Engineer: What surface does the binder cover? The target is a protein-tyrosine-phosphatase from Leucobacter.

Target sequence: MSTVDPIRPFRISFVCSGNICRSPMGEVVLRSLAEQAGLGERFVVTSRGTHGYHVGDPADPRTLVALAECGYDGSAHRAAQVSPADIEQHDLLIALDRGHERRLRSLGADPRRLSLLTAFDPERPADPDVFDPYYSDQHSFDEVLAQVERSSAVLLDRLVARMEE

Starting minibinder: SRRERKEELAAEIEALLASGEGFQELKRAAEDLMEELRVTKPTHMKATALLAEYAKGEPESRRAFTAYFRENIKPLV

Predicted starting complex, target first:
Amino acid sequence: MSTVDPIRPFRISFVCSGNICRSPMGEVVLRSLAEQAGLGERFVVTSRGTHGYHVGDPADPRTLVALAECGYDGSAHRAAQVSPADIEQHDLLIALDRGHERRLRSLGADPRRLSLLTAFDPERPADPDVFDPYYSDQHSFDEVLAQVERSSAVLLDRLVARMEE
Amino acid sequence: SRRERKEELAAEIEALLASGEGFQELKRAAEDLMEELRVTKPTHMKATALLAEYAKGEPESRRAFTAYFRENIKPLV
């Protein structure tokens, strides 16, 4: 009999600018949803930034507060800058806004493996960009997390459906 | 080119500072320019702190960011 191939998990990364506010929310939320669905070993979820100024930093304290209030734990997150190797290694890249999308395309990302997060938002917002809460207050972080949660739930459903095809 | 990109971003920032409108465009252009220029982390921290105050709309805060940008960031273009 031939060797048994290991299960290869689906690799997905959330990308924003600094990797301290928005994309860590996506990483933590989607990973948690997959684990709750019994699919934790089927997904590898990461996040990255297009800019390098926060590399090595934990998530923004306001991101951590928003996550904790909704039952998530983001304390292990450390910011990392996206590289061409990351782009090659992930099956899907989720950009938080069109600026991140353009930057990923300039680094060689295949458009067939790149989507905006709001493409999965069931509220179908007129603005396709997830608001950058960095220069705002905790309320903005809480609202961004709510958008990330509902979008990630739809995203996970779509990914699960594709696995069954 | 990278040189053209830096000049375009600096010009966009100056136009937005002159109009006093479009904070989301201003912060995006400033963050992108700082990344392109590879400014030091202390410069980035000071600029983003001043941008946070700029967002609140007070004339003194807007002048503070404007002065900082013109003295510490724009000359690197």

Analyst: Mostly loops. One carries the target's H51, G52, Y53 and H54, and another its F131, D132, Y134 and Y135. The binder covers them with its second and third helices and the connecting loop. Structures and binding effects here are computed, not measured, and may be mistaken.

Engineer: What does E35N do in the binder's second helix?

Analyst: It brings a large predicted loss. E35 lies against the target's H51 and Y53 and hydrogen-bonds to Q81 and the G52 backbone. With asparagine, no reliable binding arrangement emerges. The shorter, neutral side chain probably cannot maintain that network.

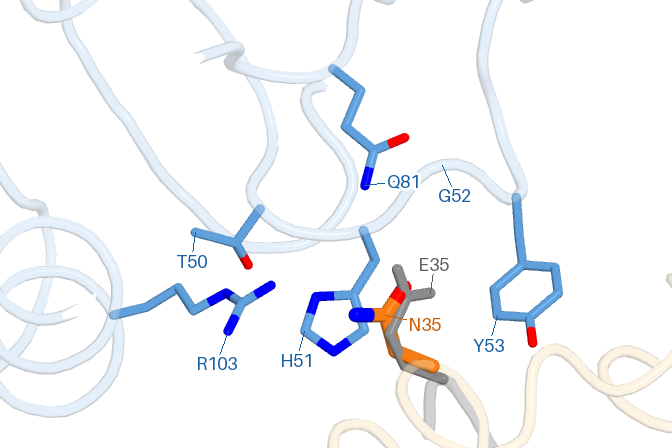
E35N near the target's H51, G52, Y53 and Q81, with the old side chain gray, the new one orange and target residues blue. The close-ups each come from a single predicted structure, whose polar contacts are dashed; only those that persist from model to model count as bonds in the text.

Engineer: And H44Y, in the third helix?

Analyst: Computed binding goes up, so this becomes the working design. Histidine rests against the target's Y53. Tyrosine keeps that contact and also reaches H54, touching it and forming a hydrogen bond, plausibly thanks to its longer ring and hydroxyl. Elsewhere, binder Q24 meets target F131, and binder R28 forms a salt bridge with target D97.

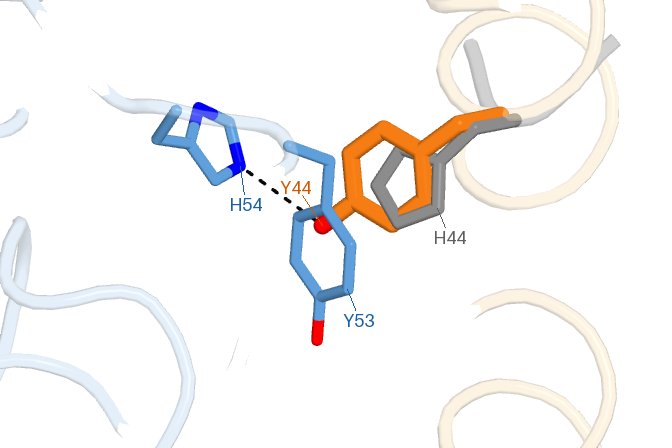
H44Y beside the target's Y53 and H54.

Engineer: How does R28E+Y44R compare?

Analyst: It underperforms badly in silico, and its placement is uncertain. Reversing the second-helix charge at 28 could turn attraction to the target's D97 into repulsion, while arginine at 44 removes the ring beside Y53 and H54. Either could be responsible.

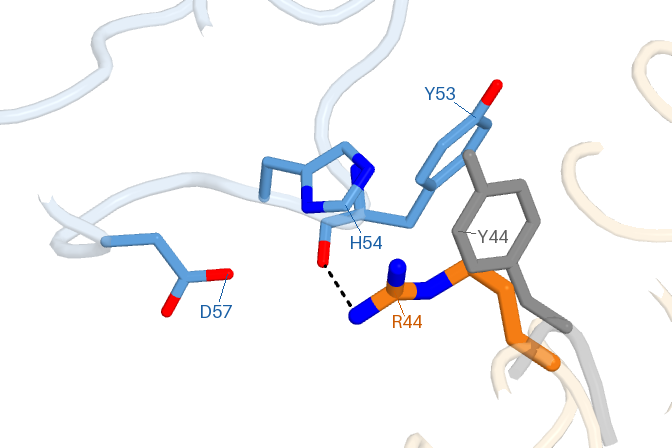
Y44R with the target's Y53, H54 and D57.

Engineer: What about Q24Y+E35K?

Analyst: This is a much poorer predicted binder, with no dependable fit. Tyrosine adds second-helix bulk where Q24 meets the target's F131. Lysine cannot accept hydrogen bonds as E35 can near G52 and Q81, which makes it a suspect, though the pair doesn't isolate it.

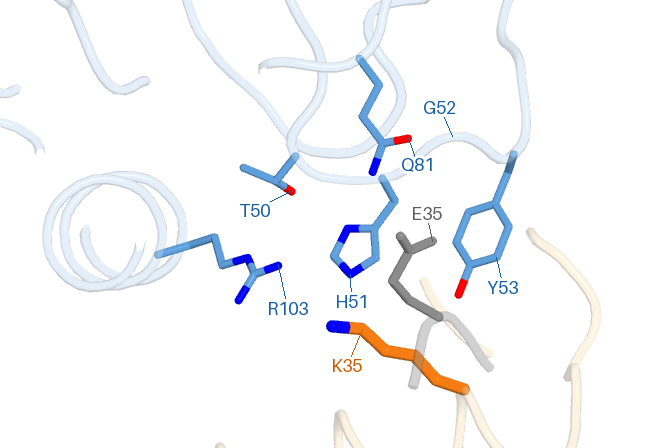
E35K near the target's H51, G52, Y53 and Q81.

Engineer: What happens with Y44P?

Analyst: Computed binding drops sharply, and the binder has no trustworthy position. Proline gives up tyrosine's contacts with the target's Y53 and H54. Lacking a backbone amide hydrogen, it may also disturb the third helix.

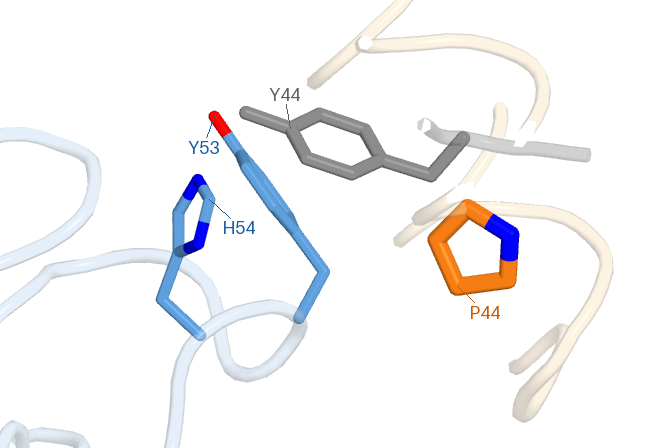
Y44P beside the target's Y53 and H54.

Engineer: And F23L+D32F, both in the second helix?

Analyst: The pair is predicted to destabilize the complex severely, leaving its geometry unresolved. F23 sits against the target's Y135, and D32 hydrogen-bonds to H51. Leucine is less bulky, and phenylalanine's ring cannot supply that bond, but their effects can't be separated.

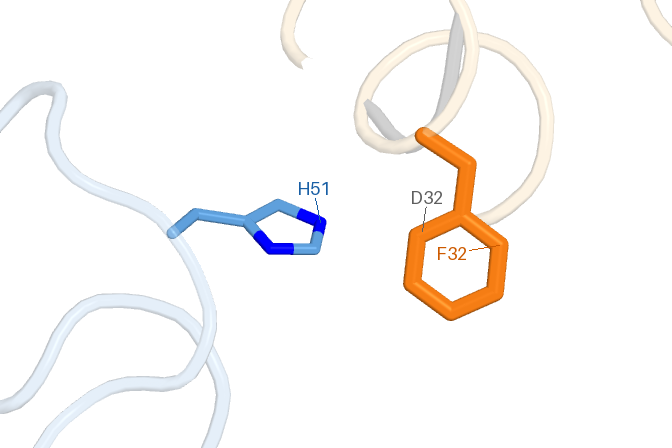
D32F near the target's H51, with the variant laid onto the earlier design's pose.

Engineer: Where does R28V+E31Q land?

Analyst: At a large predicted loss, without a credible docking arrangement. Valine cannot form the salt bridge to the target's D97. Glutamine removes a negative charge near D132, which might seem helpful, but E31, in the second helix, also touches and hydrogen-bonds to Y135. Neither replacement can be singled out.

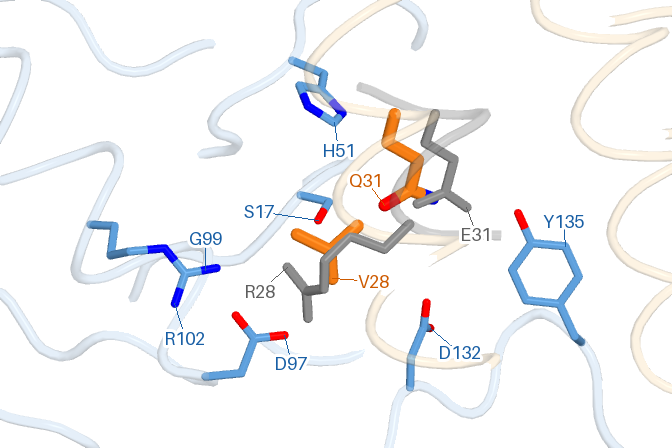
R28V+E31Q among the target's H51, D97, D132 and Y135.

Engineer: What does R5E do in the first helix?

Analyst: It outperforms the working design in silico and is carried forward. Neither arginine nor glutamate makes lasting contact with the target, so contacts don't explain the result. An effect on overall charge or helix stability is only a guess.

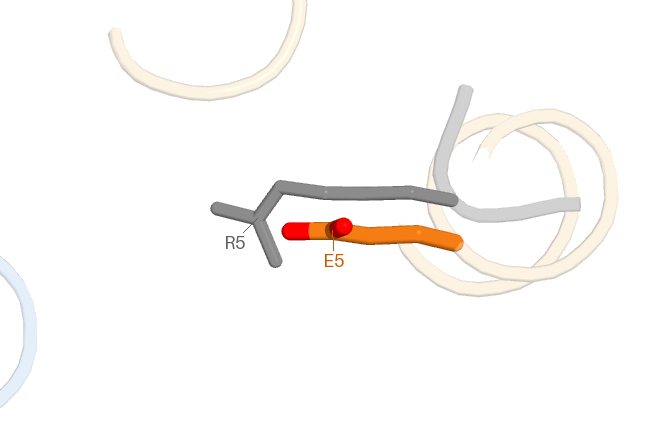
R5E, with no target residue close enough to draw.

Engineer: How about Q24I+R38G?

Analyst: That gives a predicted gain, and both enter the working design. Isoleucine drops glutamine's contact with the target's F131, while loop position 38 only grazes Y53 before and after. Binder M45 and T48 now meet target H54 and Y134, respectively, but the R28 salt bridge and Y44 hydrogen bond disappear. Glycine's flexibility might let the helices settle differently, though neither replacement is isolated.

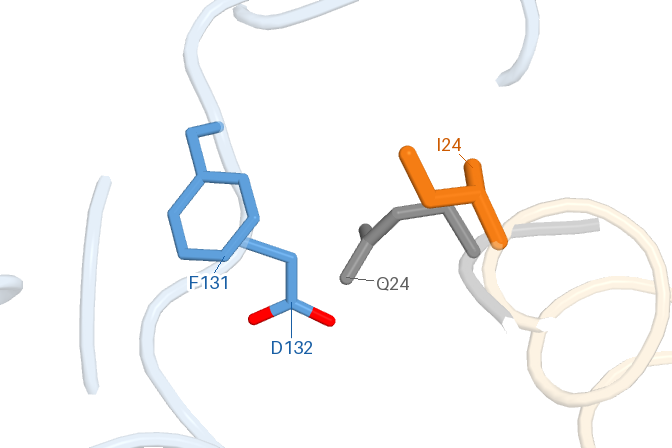
Q24I near the target's F131 and D132.

Engineer: And I24Q+K27A, in the second helix?

Analyst: Computed binding rises, and the working design takes both. The restored glutamine touches the target's F131 and hydrogen-bonds to the D132 backbone. Alanine keeps the Y135 contact, giving up lysine's salt bridge to D132 and its proximity to the target's like-charged R22. Binder R28 regains D97 and meets G99, and E35 returns to Y53, while T48 leaves Y134. Less crowding or repulsion may help, but the credit belongs to the pair.

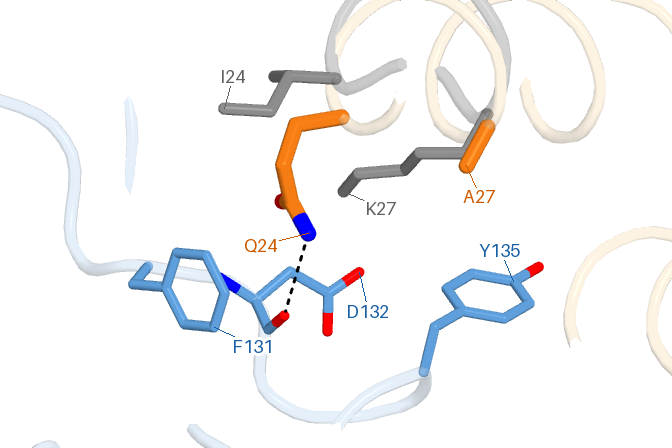
I24Q+K27A with the target's F131, D132 and Y135.

Engineer: What comes of Y44L?

Analyst: A steep fall in computed binding. Leucine still touches the target's Y53, as tyrosine does, although binder K41 stops resting against that residue and Q24 gains contact with D132. Those shifts hardly explain so large an effect. Taken with the other replacements at 44, it suggests that an aromatic ring matters more than hydrophobicity alone.

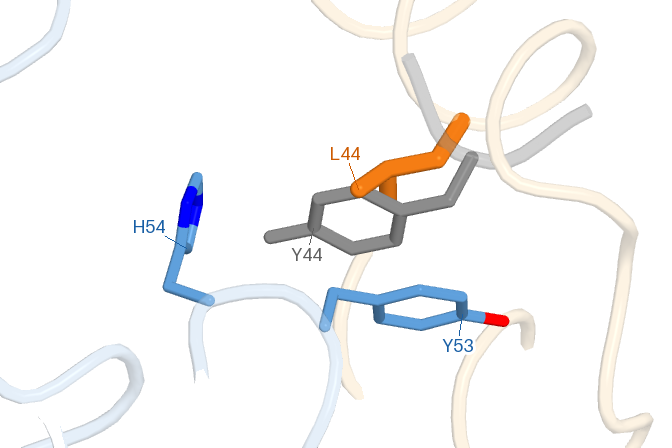
Y44L beside the target's Y53 and H54.

Engineer: What about T40S, in the connecting loop?

Analyst: Computed binding is about level, so the working design stays. Both side chains merely brush the target's Y53, and threonine's extra methyl seems to contribute little.

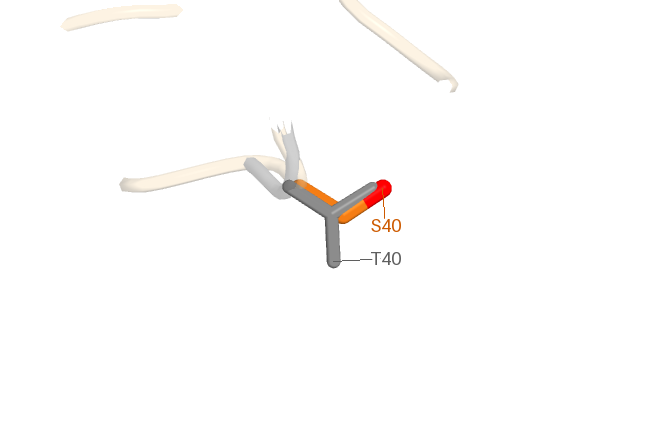
T40S, with no target residue near enough to show.

Engineer: How does V39A+L51M fare?

Analyst: It makes little predicted difference and isn't kept. In the loop, alanine loses valine's side-chain contact with the target's Y53 but retains the backbone hydrogen bond. In the third helix, methionine lies against Y135 as leucine does. Binder E35 and K41 lose packing with Y53 and R28 with G99, while Y44 bonds to H54 and Q24 touches D132, so the changes may offset one another.

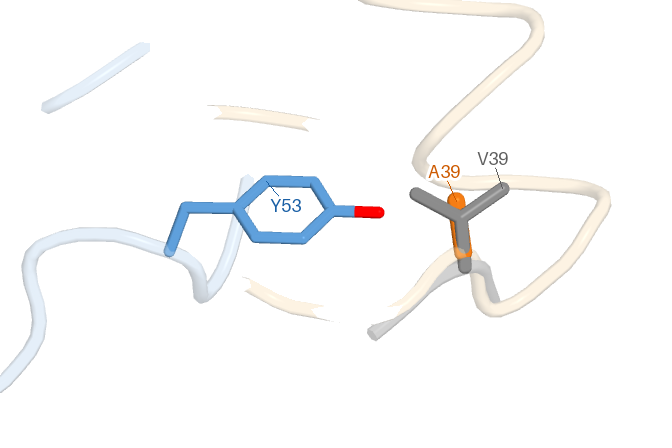
V39A next to the target's Y53.

Engineer: And R28Y+K41R?

Analyst: The predicted loss is large. Tyrosine trades the salt bridge to the target's D97 and contact with G99 for a hydrogen bond to D97 and contact with D132. Binder Q24 loses its hold on F131 and the D132 backbone. At third-helix position 41, arginine keeps the bond to Y53's backbone but swaps packing there for a salt bridge to D57. The new contacts apparently don't compensate, though blame can't be divided.

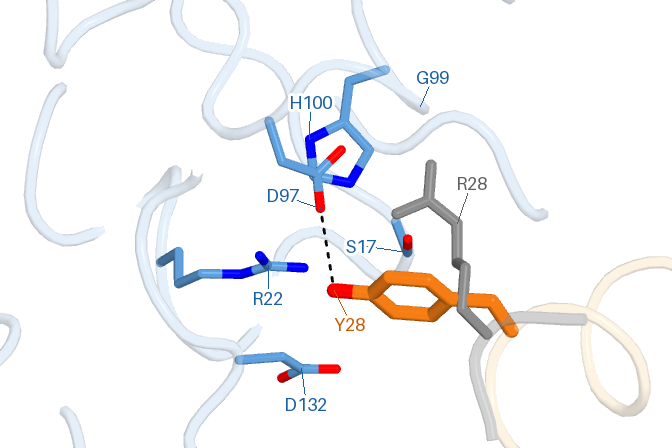
R28Y near the target's R22, D97, G99 and D132.

Engineer: What is the result for F23Y+E35G?

Analyst: It falls far behind the working design in silico. Tyrosine scarcely reaches the target's Y135, where phenylalanine makes good contact. Glycine abandons H51, G52 and Q81, only skims Y53, and may loosen the helix. Binder Q24 also loses its bond to D132, and R28 leaves D97 and G99. Removing E35 is a likely cause, given E35N, but F23Y may contribute.

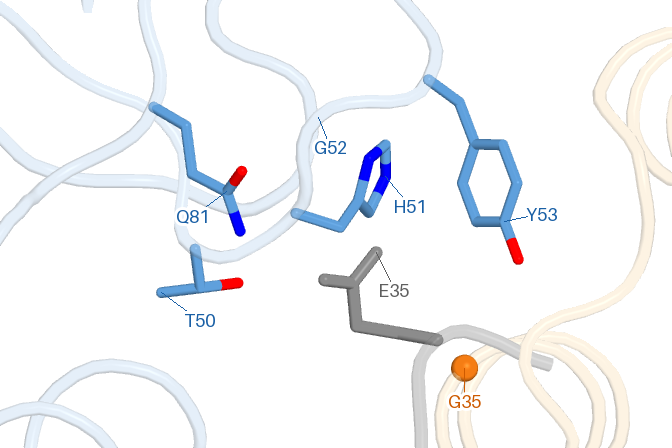
E35G with the target's H51, G52, Y53 and Q81.

Engineer: What does T48F do in the third helix?

Analyst: It is predicted to destabilize the complex strongly. Threonine nestles against the target's Y135. Phenylalanine meets H54 and Y134 instead, and binder E35 loses contact with Y53. The ring may be too big for threonine's place, shifting the fit.

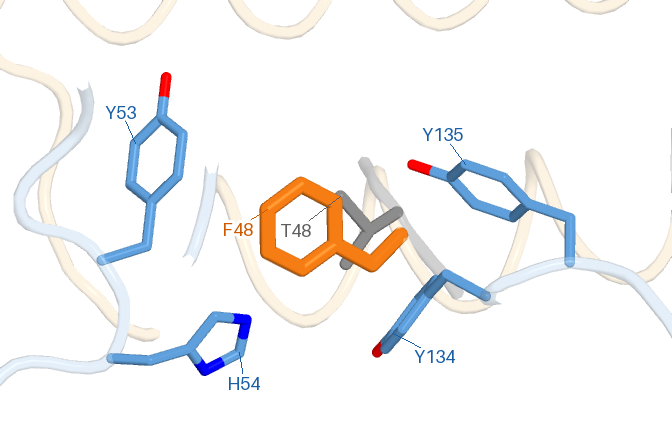
T48F among the target's Y53, H54, Y134 and Y135.

Engineer: And T40L?

Analyst: The prediction is essentially unchanged, and T40 stays. Leucine, like threonine, has only glancing contact with the target's Y53, while binder Q24 picks up contact with D132. This loop position seems too peripheral to reward a larger hydrophobic group.

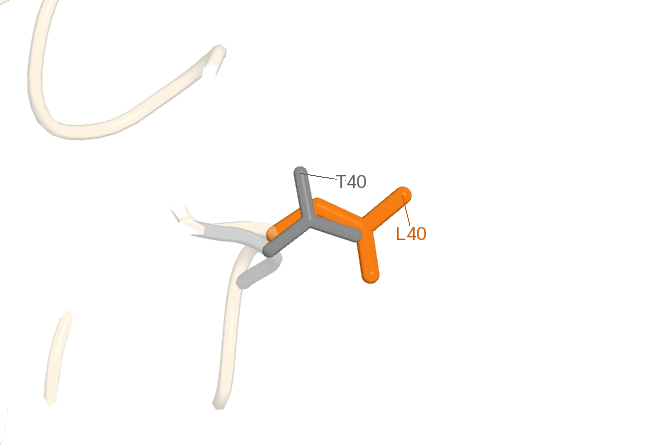
T40L, with no target residue within drawing range.

Engineer: How does K41I+T48S compare?

Analyst: It is a poorer predicted binder. Isoleucine loses lysine's hydrogen bond to the target's Y53 backbone and most of its contact there. Serine exchanges threonine's packing against Y135 for a hydrogen bond. Binder Y44 gains a bond to H54, and R28 leaves G99. The lost packing may outweigh the new bonds, with neither replacement isolated.

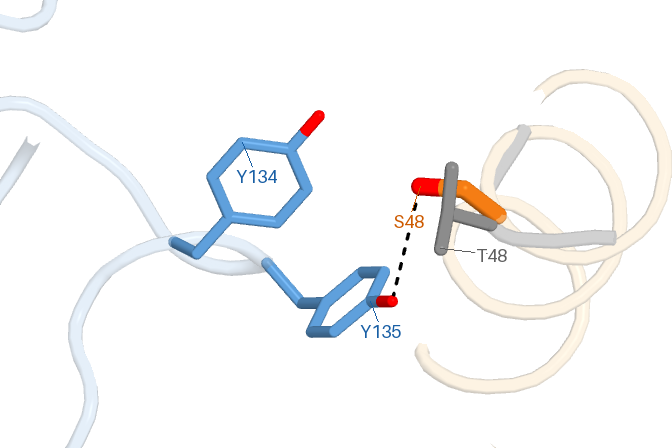
T48S beside the target's Y134 and Y135.

Engineer: Which design is best overall?

Analyst: The one carrying R5E+K27A+R38G+H44Y, with Q24 restored. It is a far better predicted binder than the start, and its interface is modelled with confidence.

Final sequence: SRREEKEELAAEIEALLASGEGFQELARAAEDLMEELGVTKPTYMKATALLAEYAKGEPESRRAFTAYFRENIKPLV

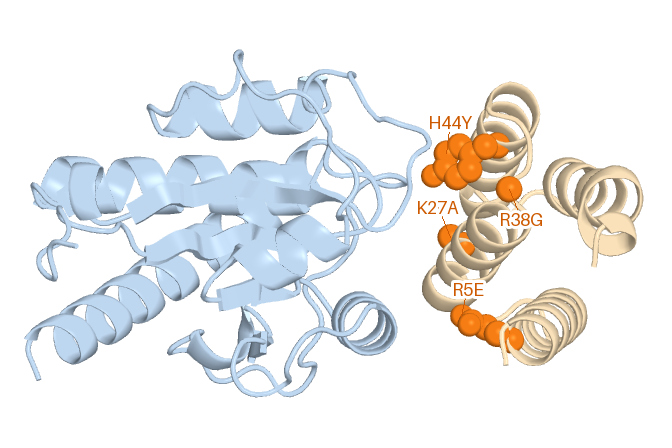
The whole final complex, with the target pale blue, the binder pale orange and side chains that differ from the start as orange spheres.

Engineer: So what does this target want from a binder?

Analyst: The predictions favor close packing around two target tyrosines. Around Y53, they favor glutamate at binder position 35, also bonding to G52 and Q81, and an aromatic ring at 44, with tyrosine best among those tried. The binder backbone at 34 and 39 and the lysine at 41 add hydrogen bonds to Y53, while D32 bonds to neighboring H51.

Around the target's Y135, the favored arrangement has the binder's F23, a small A27, hydrogen-bonding E31, compact T48 and hydrophobic L51. Beside these, binder Q24 reaches target F131 and D132, and positively charged R28 pairs with D97. Evidence for many of these comes only from paired replacements, as it does for glycine at 38. Glutamate at 5 is favored without any steady contact, and position 40 appears tolerant.

The predictions argue against shortening E35, putting leucine or proline at 44, or placing a bulky ring at 48. Replacing R28 also looks risky, although it never changes alone.